Q: The target is a GCN5-related N-acetyltransferase from Bacteroidota, possibly just one domain of it: MIRPITEDDIPQLFELILDLAEDHHQQMWVTSCPENLISAYRNGKFGAIIAIEEGVPIGYLSYTWNFSIWSGEEFMNLDDLYVVPDYRSKGIGEQLMKEAQRQCQLRNVKRMRWEVQTDNYKAIQFYQRLGATMYNKGIFRWTW

The starting binder is a nanobody, with both chains numbered sequentially: EVQLVESGGGLVQAGGSLRLSCVASGINANLNSAAWYRQPPGNERDWVATIIGDRTLYADSVKGRFTVSRDNAKNTLYLQMNSLEPEDTATYYCWDKARRIWGQGTLVTVSS

Predicted complex (target, then binder):
Amino acid sequence: MIRPITEDDIPQLFELILDLAEDHHQQMWVTSCPENLISAYRNGKFGAIIAIEEGVPIGYLSYTWNFSIWSGEEFMNLDDLYVVPDYRSKGIGEQLMKEAQRQCQLRNVKRMRWEVQTDNYKAIQFYQRLGATMYNKGIFRWTW
Amino acid sequence: EVQLVESGGGLVQAGGSLRLSCVASGINANLNSAAWYRQPPGNERDWVATIIGDRTLYADSVKGRFTVSRDNAKNTLYLQMNSLEPEDTATYYCWDKARRIWGQGTLVTVSS
């Protein structure tokens, strides 16, 4: 089952966020908590789509709505796409992406944008099979 | 090879308390990432609580009443259930998140 989250799903969405971080050995980078995410969700700061199998969360896609001043239109910025290892290669990633596209259509949004590591050849091939086009850019971070 | 055995279920009056245990046994058994689920009679399995490292997460329906904890020395997951309601009646299952295995379940019946 794949659907947009409700507020009640956020604790289990947070479980999946921790699972993703564990897979990348980045658990220390997760400094949020369910309460932070509930507040952000209520304020419209992010959205997510959850995949559930037999009552257990098995994957998610998270996103934000951004605005382009050049086009004068919104677009979806995809942040995470994650499927637990046991359920990979079963089309769940594609289903999550298609549901995100449906969310765009419901909002009259016509494009999605996201990032990928350039050495993640499997993900790049997956996105290209969906019809997405890859462009190279550098990412700068400035913290204080 | 890792097996999960729940215990501590039984019949309790509304307002009462129970403590469930889930013991993991086998080679390299541990419960660093584990959860409790429950299946009410004739219904689907519902999430109750999860522990991942030092973090605990709860379904809204049990928050404030239930506490999940772990004893790493005993490879045991606990669920302390307080202020039990008839709606808490279910078979409670231990879930090992890392290995994706279920225990056999322990029945909790809360009478009015």

A: All structures and outcomes here come from computation rather than measurement.

Q: Which way is R100Q predicted to shift affinity?

A: Sharply downward. The binder's R100, in CDR3, lies against target loop residues D86 and Y87 and forms a salt bridge with D86. Glutamine is shorter and uncharged, which may be why no reliable complex emerges. The starting design remains the template, the best so far, on which each edit is made.

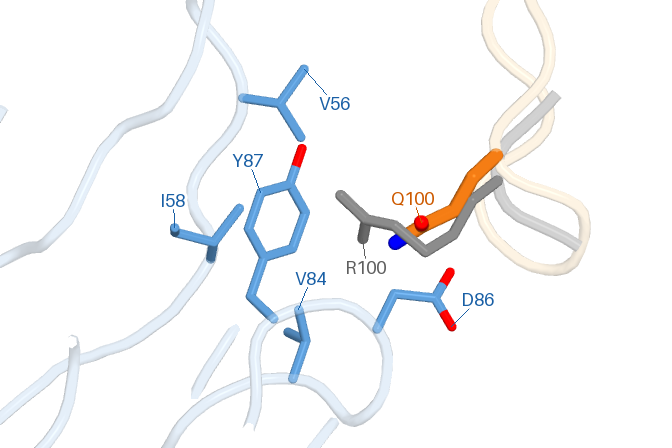
R100Q near target D86 and Y87, with the old side chain gray, the new one orange and target residues blue. Throughout, dashed lines are the polar contacts of just the one model drawn; only those that persist from model to model count as bonds in the text.

Q: Following T50R, how does the binder compare with the template?

A: It is predicted to bind far worse. T50, in CDR2, sits against the target's helical E15 and hydrogen-bonds to it. Arginine offers a complementary charge, yet the placement becomes uncertain, perhaps for lack of room.

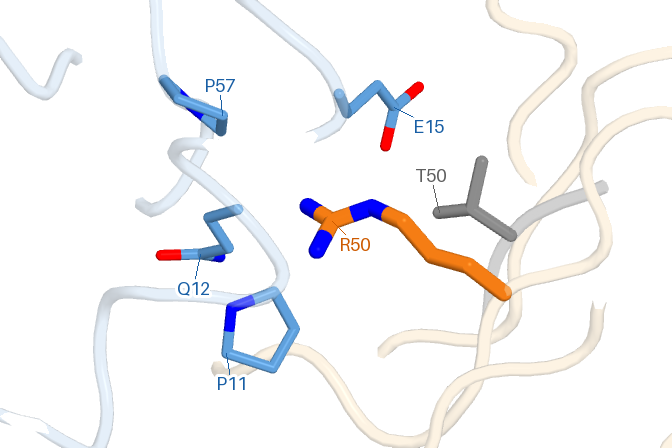
T50R with target P11, Q12, E15 and P57.

Q: In which direction does affinity move with K97G?

A: Steeply downward, by prediction. K97, in CDR3, forms salt bridges with the target's E15 and D19, which lie a helical turn apart. Glycine has no side chain to reach them, and the binder finds no dependable position.

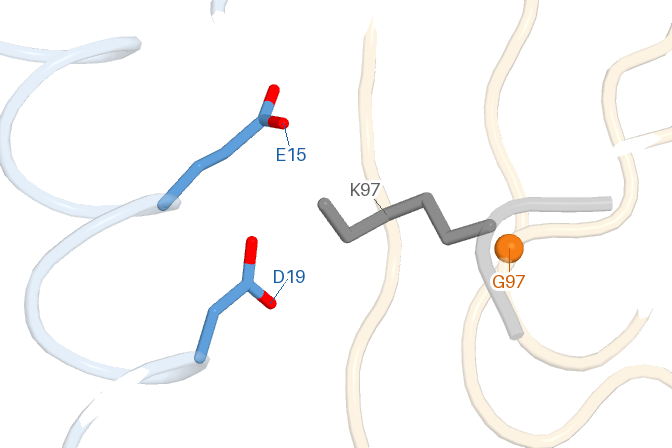
K97G laid onto the template's pose, with target E15 and D19.

Q: What does I52L do to affinity?

A: It likely reduces it greatly. I52, in CDR2, touches the target's E15 and L18, whereas leucine keeps only E15. The binder's R55 also loses its hydrogen bond to the backbone of target S32. The two side chains are the same size, so the position of the branch probably matters.

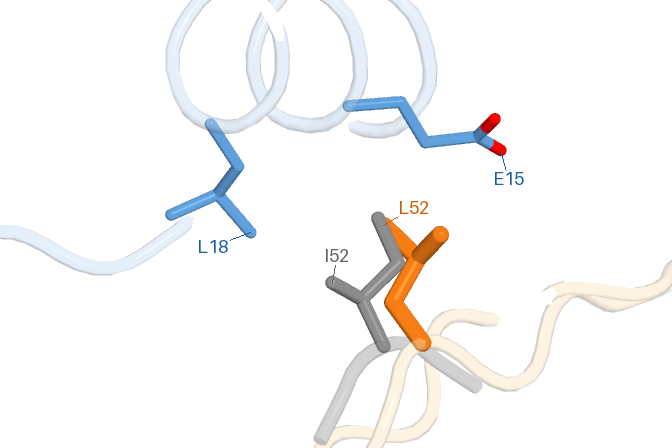
I52L beside target E15 and L18.

Q: Is L57Y likely to strengthen binding?

A: No, it probably weakens it severely. L57, in CDR2, nestles against the target's F14, E15 and P34. Tyrosine yields no convincing complex, possibly because its rigid ring and hydroxyl cannot fit where leucine does.

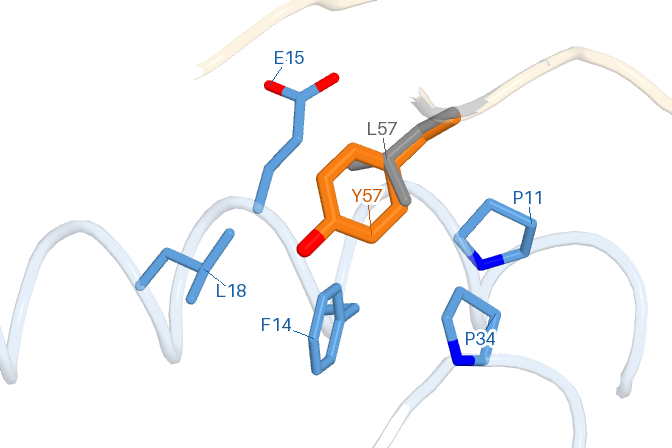
L57Y laid onto the template's pose, near target F14, E15 and P34.

Q: Should I expect T50H to leave binding intact or change it?

A: Expect a large change for the worse. Histidine could in principle replace threonine's hydrogen bond to target E15, but the binding arrangement becomes uncertain. As with arginine, bulk is a plausible cause.

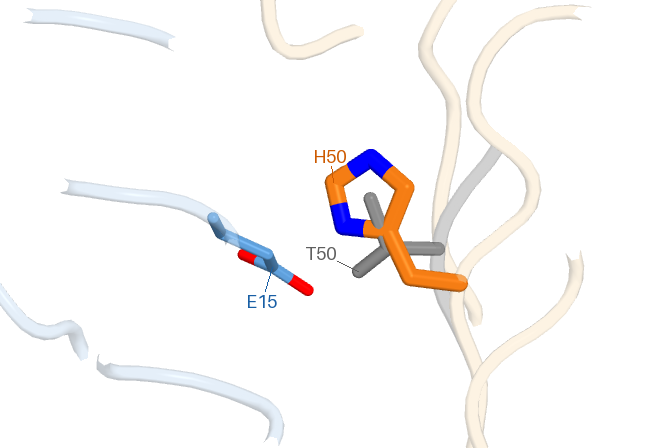
T50H next to target E15.

Q: What shift in affinity do you predict for R55W?

A: Upward. R55, in CDR2, rests on the target's F14 and L18 and hydrogen-bonds to the backbone of V30 and S32. Tryptophan gives up those bonds but keeps F14 and L18 and adds C33 and P34. A broad ring seems to suit this largely nonpolar patch, even though binder K63 loses its salt bridge to target E35. This design becomes the template.

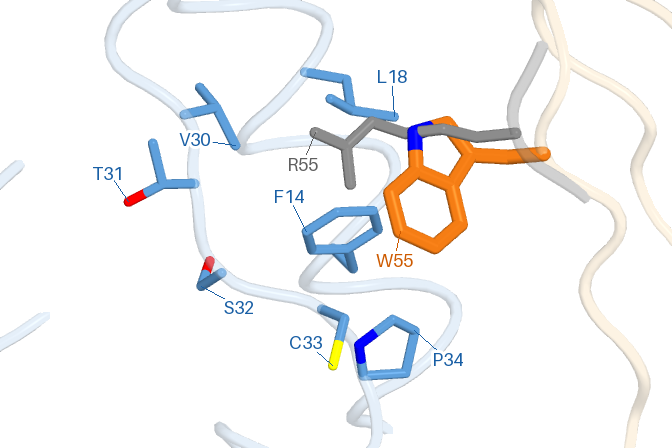
R55W among target F14, L18, S32, C33 and P34.

Q: How does the binder with S33K+K97R compare with that template?

A: It is predicted to bind better. S33, in CDR1, has no persistent contact with the target, while lysine forms salt bridges with D19 and E22. Arginine at binder position 97 preserves the bridges to E15 and D19 and also lies against E15. Positive charge plausibly suits this acidic helix face, but neither edit can be credited separately. Both join the template.

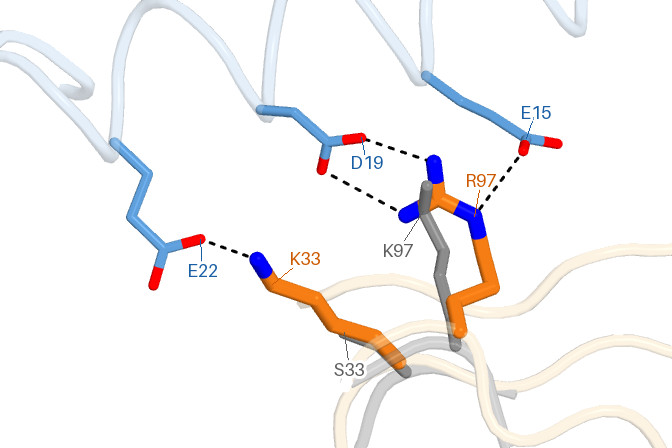
S33K+K97R with target E15, D19 and E22.

Q: Which way does affinity go with W55F+R100Y?

A: Far downward, in the prediction. Phenylalanine retains the target's F14 and L18 but misses C33 and P34. Tyrosine at binder position 100 keeps Y87 and trades D86 for V84, removing a positive charge from beside an acid. This design alone cannot divide the loss between the edits.

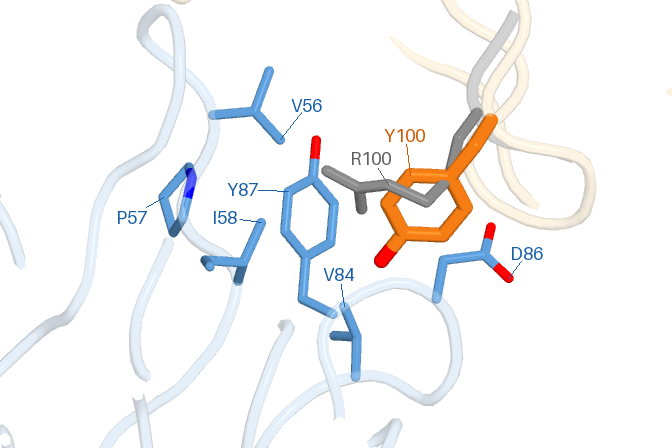
The R100Y edit near target V84, D86 and Y87.

Q: What effect does R97G have on affinity?

A: It is expected to reduce it drastically. Glycine removes the salt bridges to target E15 and D19, and no trustworthy complex is found. The binder's added K33 apparently cannot substitute for a basic side chain at 97.

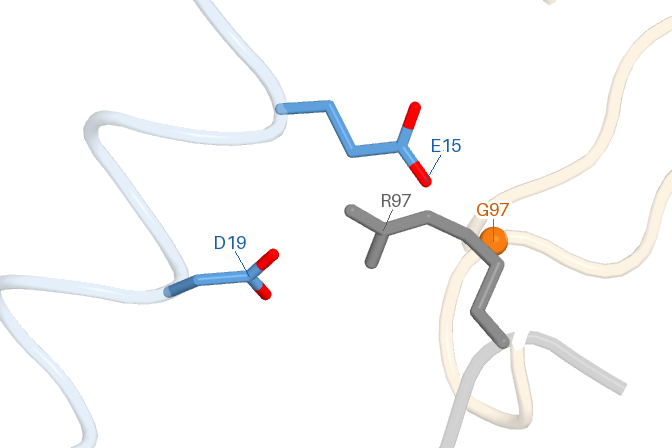
R97G beside target E15 and D19.

Q: Is W55F alone likely to strengthen binding?

A: No, it probably weakens it. The smaller ring again covers the target's F14 and L18 without reaching C33 or P34, which suggests that tryptophan's breadth matters. The predicted loss is milder than with W55F+R100Y, so R100Y probably carries a cost of its own.

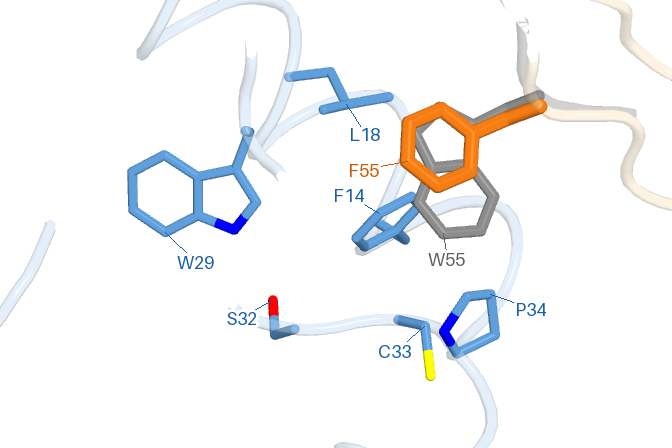
W55F with target F14, L18, C33 and P34.

Q: Should I expect W55G+W95S to preserve binding or alter it?

A: Expect it to become much worse. Glycine strips away the ring covering the target's F14, L18, C33 and P34. Serine replaces the CDR3 tryptophan that leans on V56, in a target strand. With both nonpolar surfaces gone, the binder has no clear placement, though each edit's share is unknown.

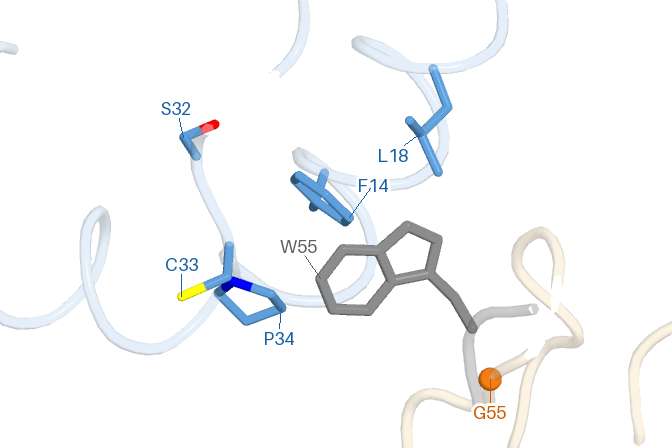
The W55G edit laid onto the template's pose, with target F14, L18, C33 and P34.

Q: Where do you predict T50N takes affinity?

A: A long way down. Asparagine still hydrogen-bonds to target E15 but lacks threonine's snug contact with it. The binder's W55 also loses F14 and L18, and its L57 loses E15. The hydrogen bond alone appears insufficient, and threonine's compact shape may let its neighbors settle onto the helix.

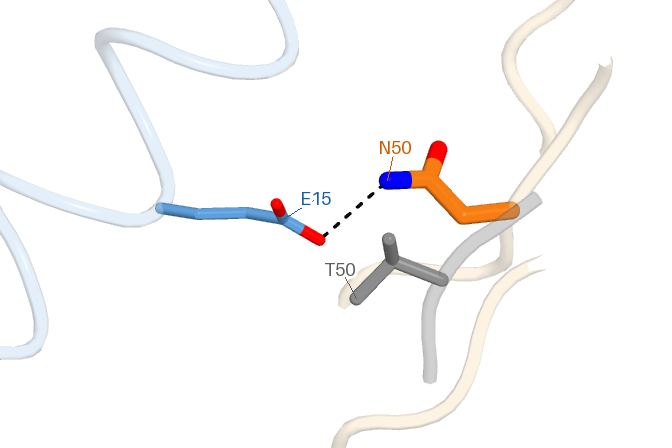
T50N beside target E15.

Q: Following I52M, how does binding compare with the template's?

A: It is predicted to be better. In this template, I52 touches only the target's L18, while methionine reaches both L18 and E15. Its flexible, unbranched chain may follow the helix surface in a way that leucine cannot. The edit joins the template.

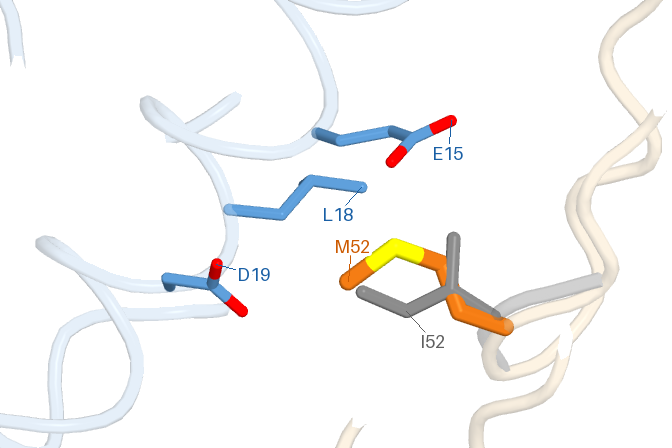
I52M near target E15, L18 and D19.

Q: In which direction does W95L move affinity?

A: Neither; predicted affinity stays about the same. Leucine keeps tryptophan's contact with target V56, so a smaller nonpolar side chain seems adequate. The binder's R100 loses its contact and salt bridge with D86, and the contacts do not explain why that costs so little. The template keeps W95.

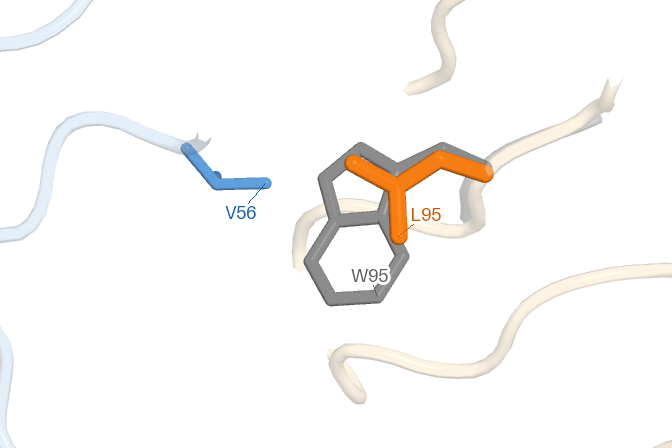
W95L next to target V56.

Q: Which design comes out best overall?

A: The one carrying S33K+I52M+R55W+K97R, which has a confidently modelled interface and is predicted to bind far better than the start: EVQLVESGGGLVQAGGSLRLSCVASGINANLNKAAWYRQPPGNERDWVATIMGDWTLYADSVKGRFTVSRDNAKNTLYLQMNSLEPEDTATYYCWDRARRIWGQGTLVTVSS

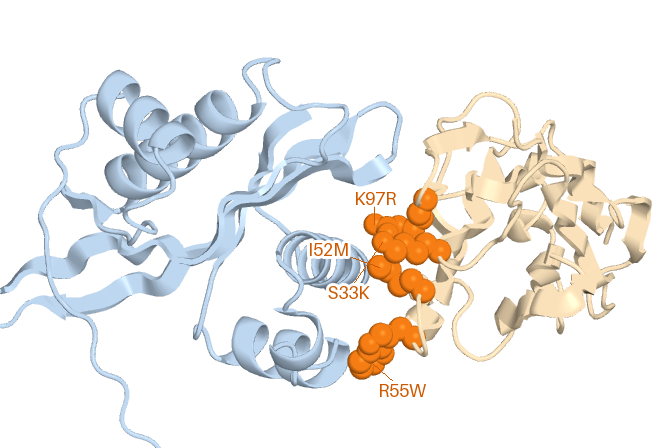
The whole final complex, with the target pale blue, the binder pale orange and side chains that differ from the start as orange spheres.

Q: What does this target want from a binder?

A: The predictions favor positive charge facing the target's acidic helix. In the best design, binder R97 pairs with E15 and D19, and K33 with E22. They also favor keeping R100 beside the target's D86 and Y87, where glutamine does poorly and tyrosine probably does too.

In CDR2, they favor closely fitted side chains: a small threonine at 50 bonding to target E15, a flexible methionine at 52 against E15 and L18, a broad tryptophan at 55 spanning F14, L18, C33 and P34, and leucine at 57 against F14, E15 and P34.

Binder position 95 accepts tryptophan or leucine against target V56. Framework residues Y37 and W102 also touch V56, Y37 hydrogen-bonds to Q12, and W47 rests on P11 and Q12, though no edit tests these three.

On the binder, the predictions argue against glycine at 97, larger side chains at 50, leucine at 52, a smaller ring at 55 and tyrosine at 57.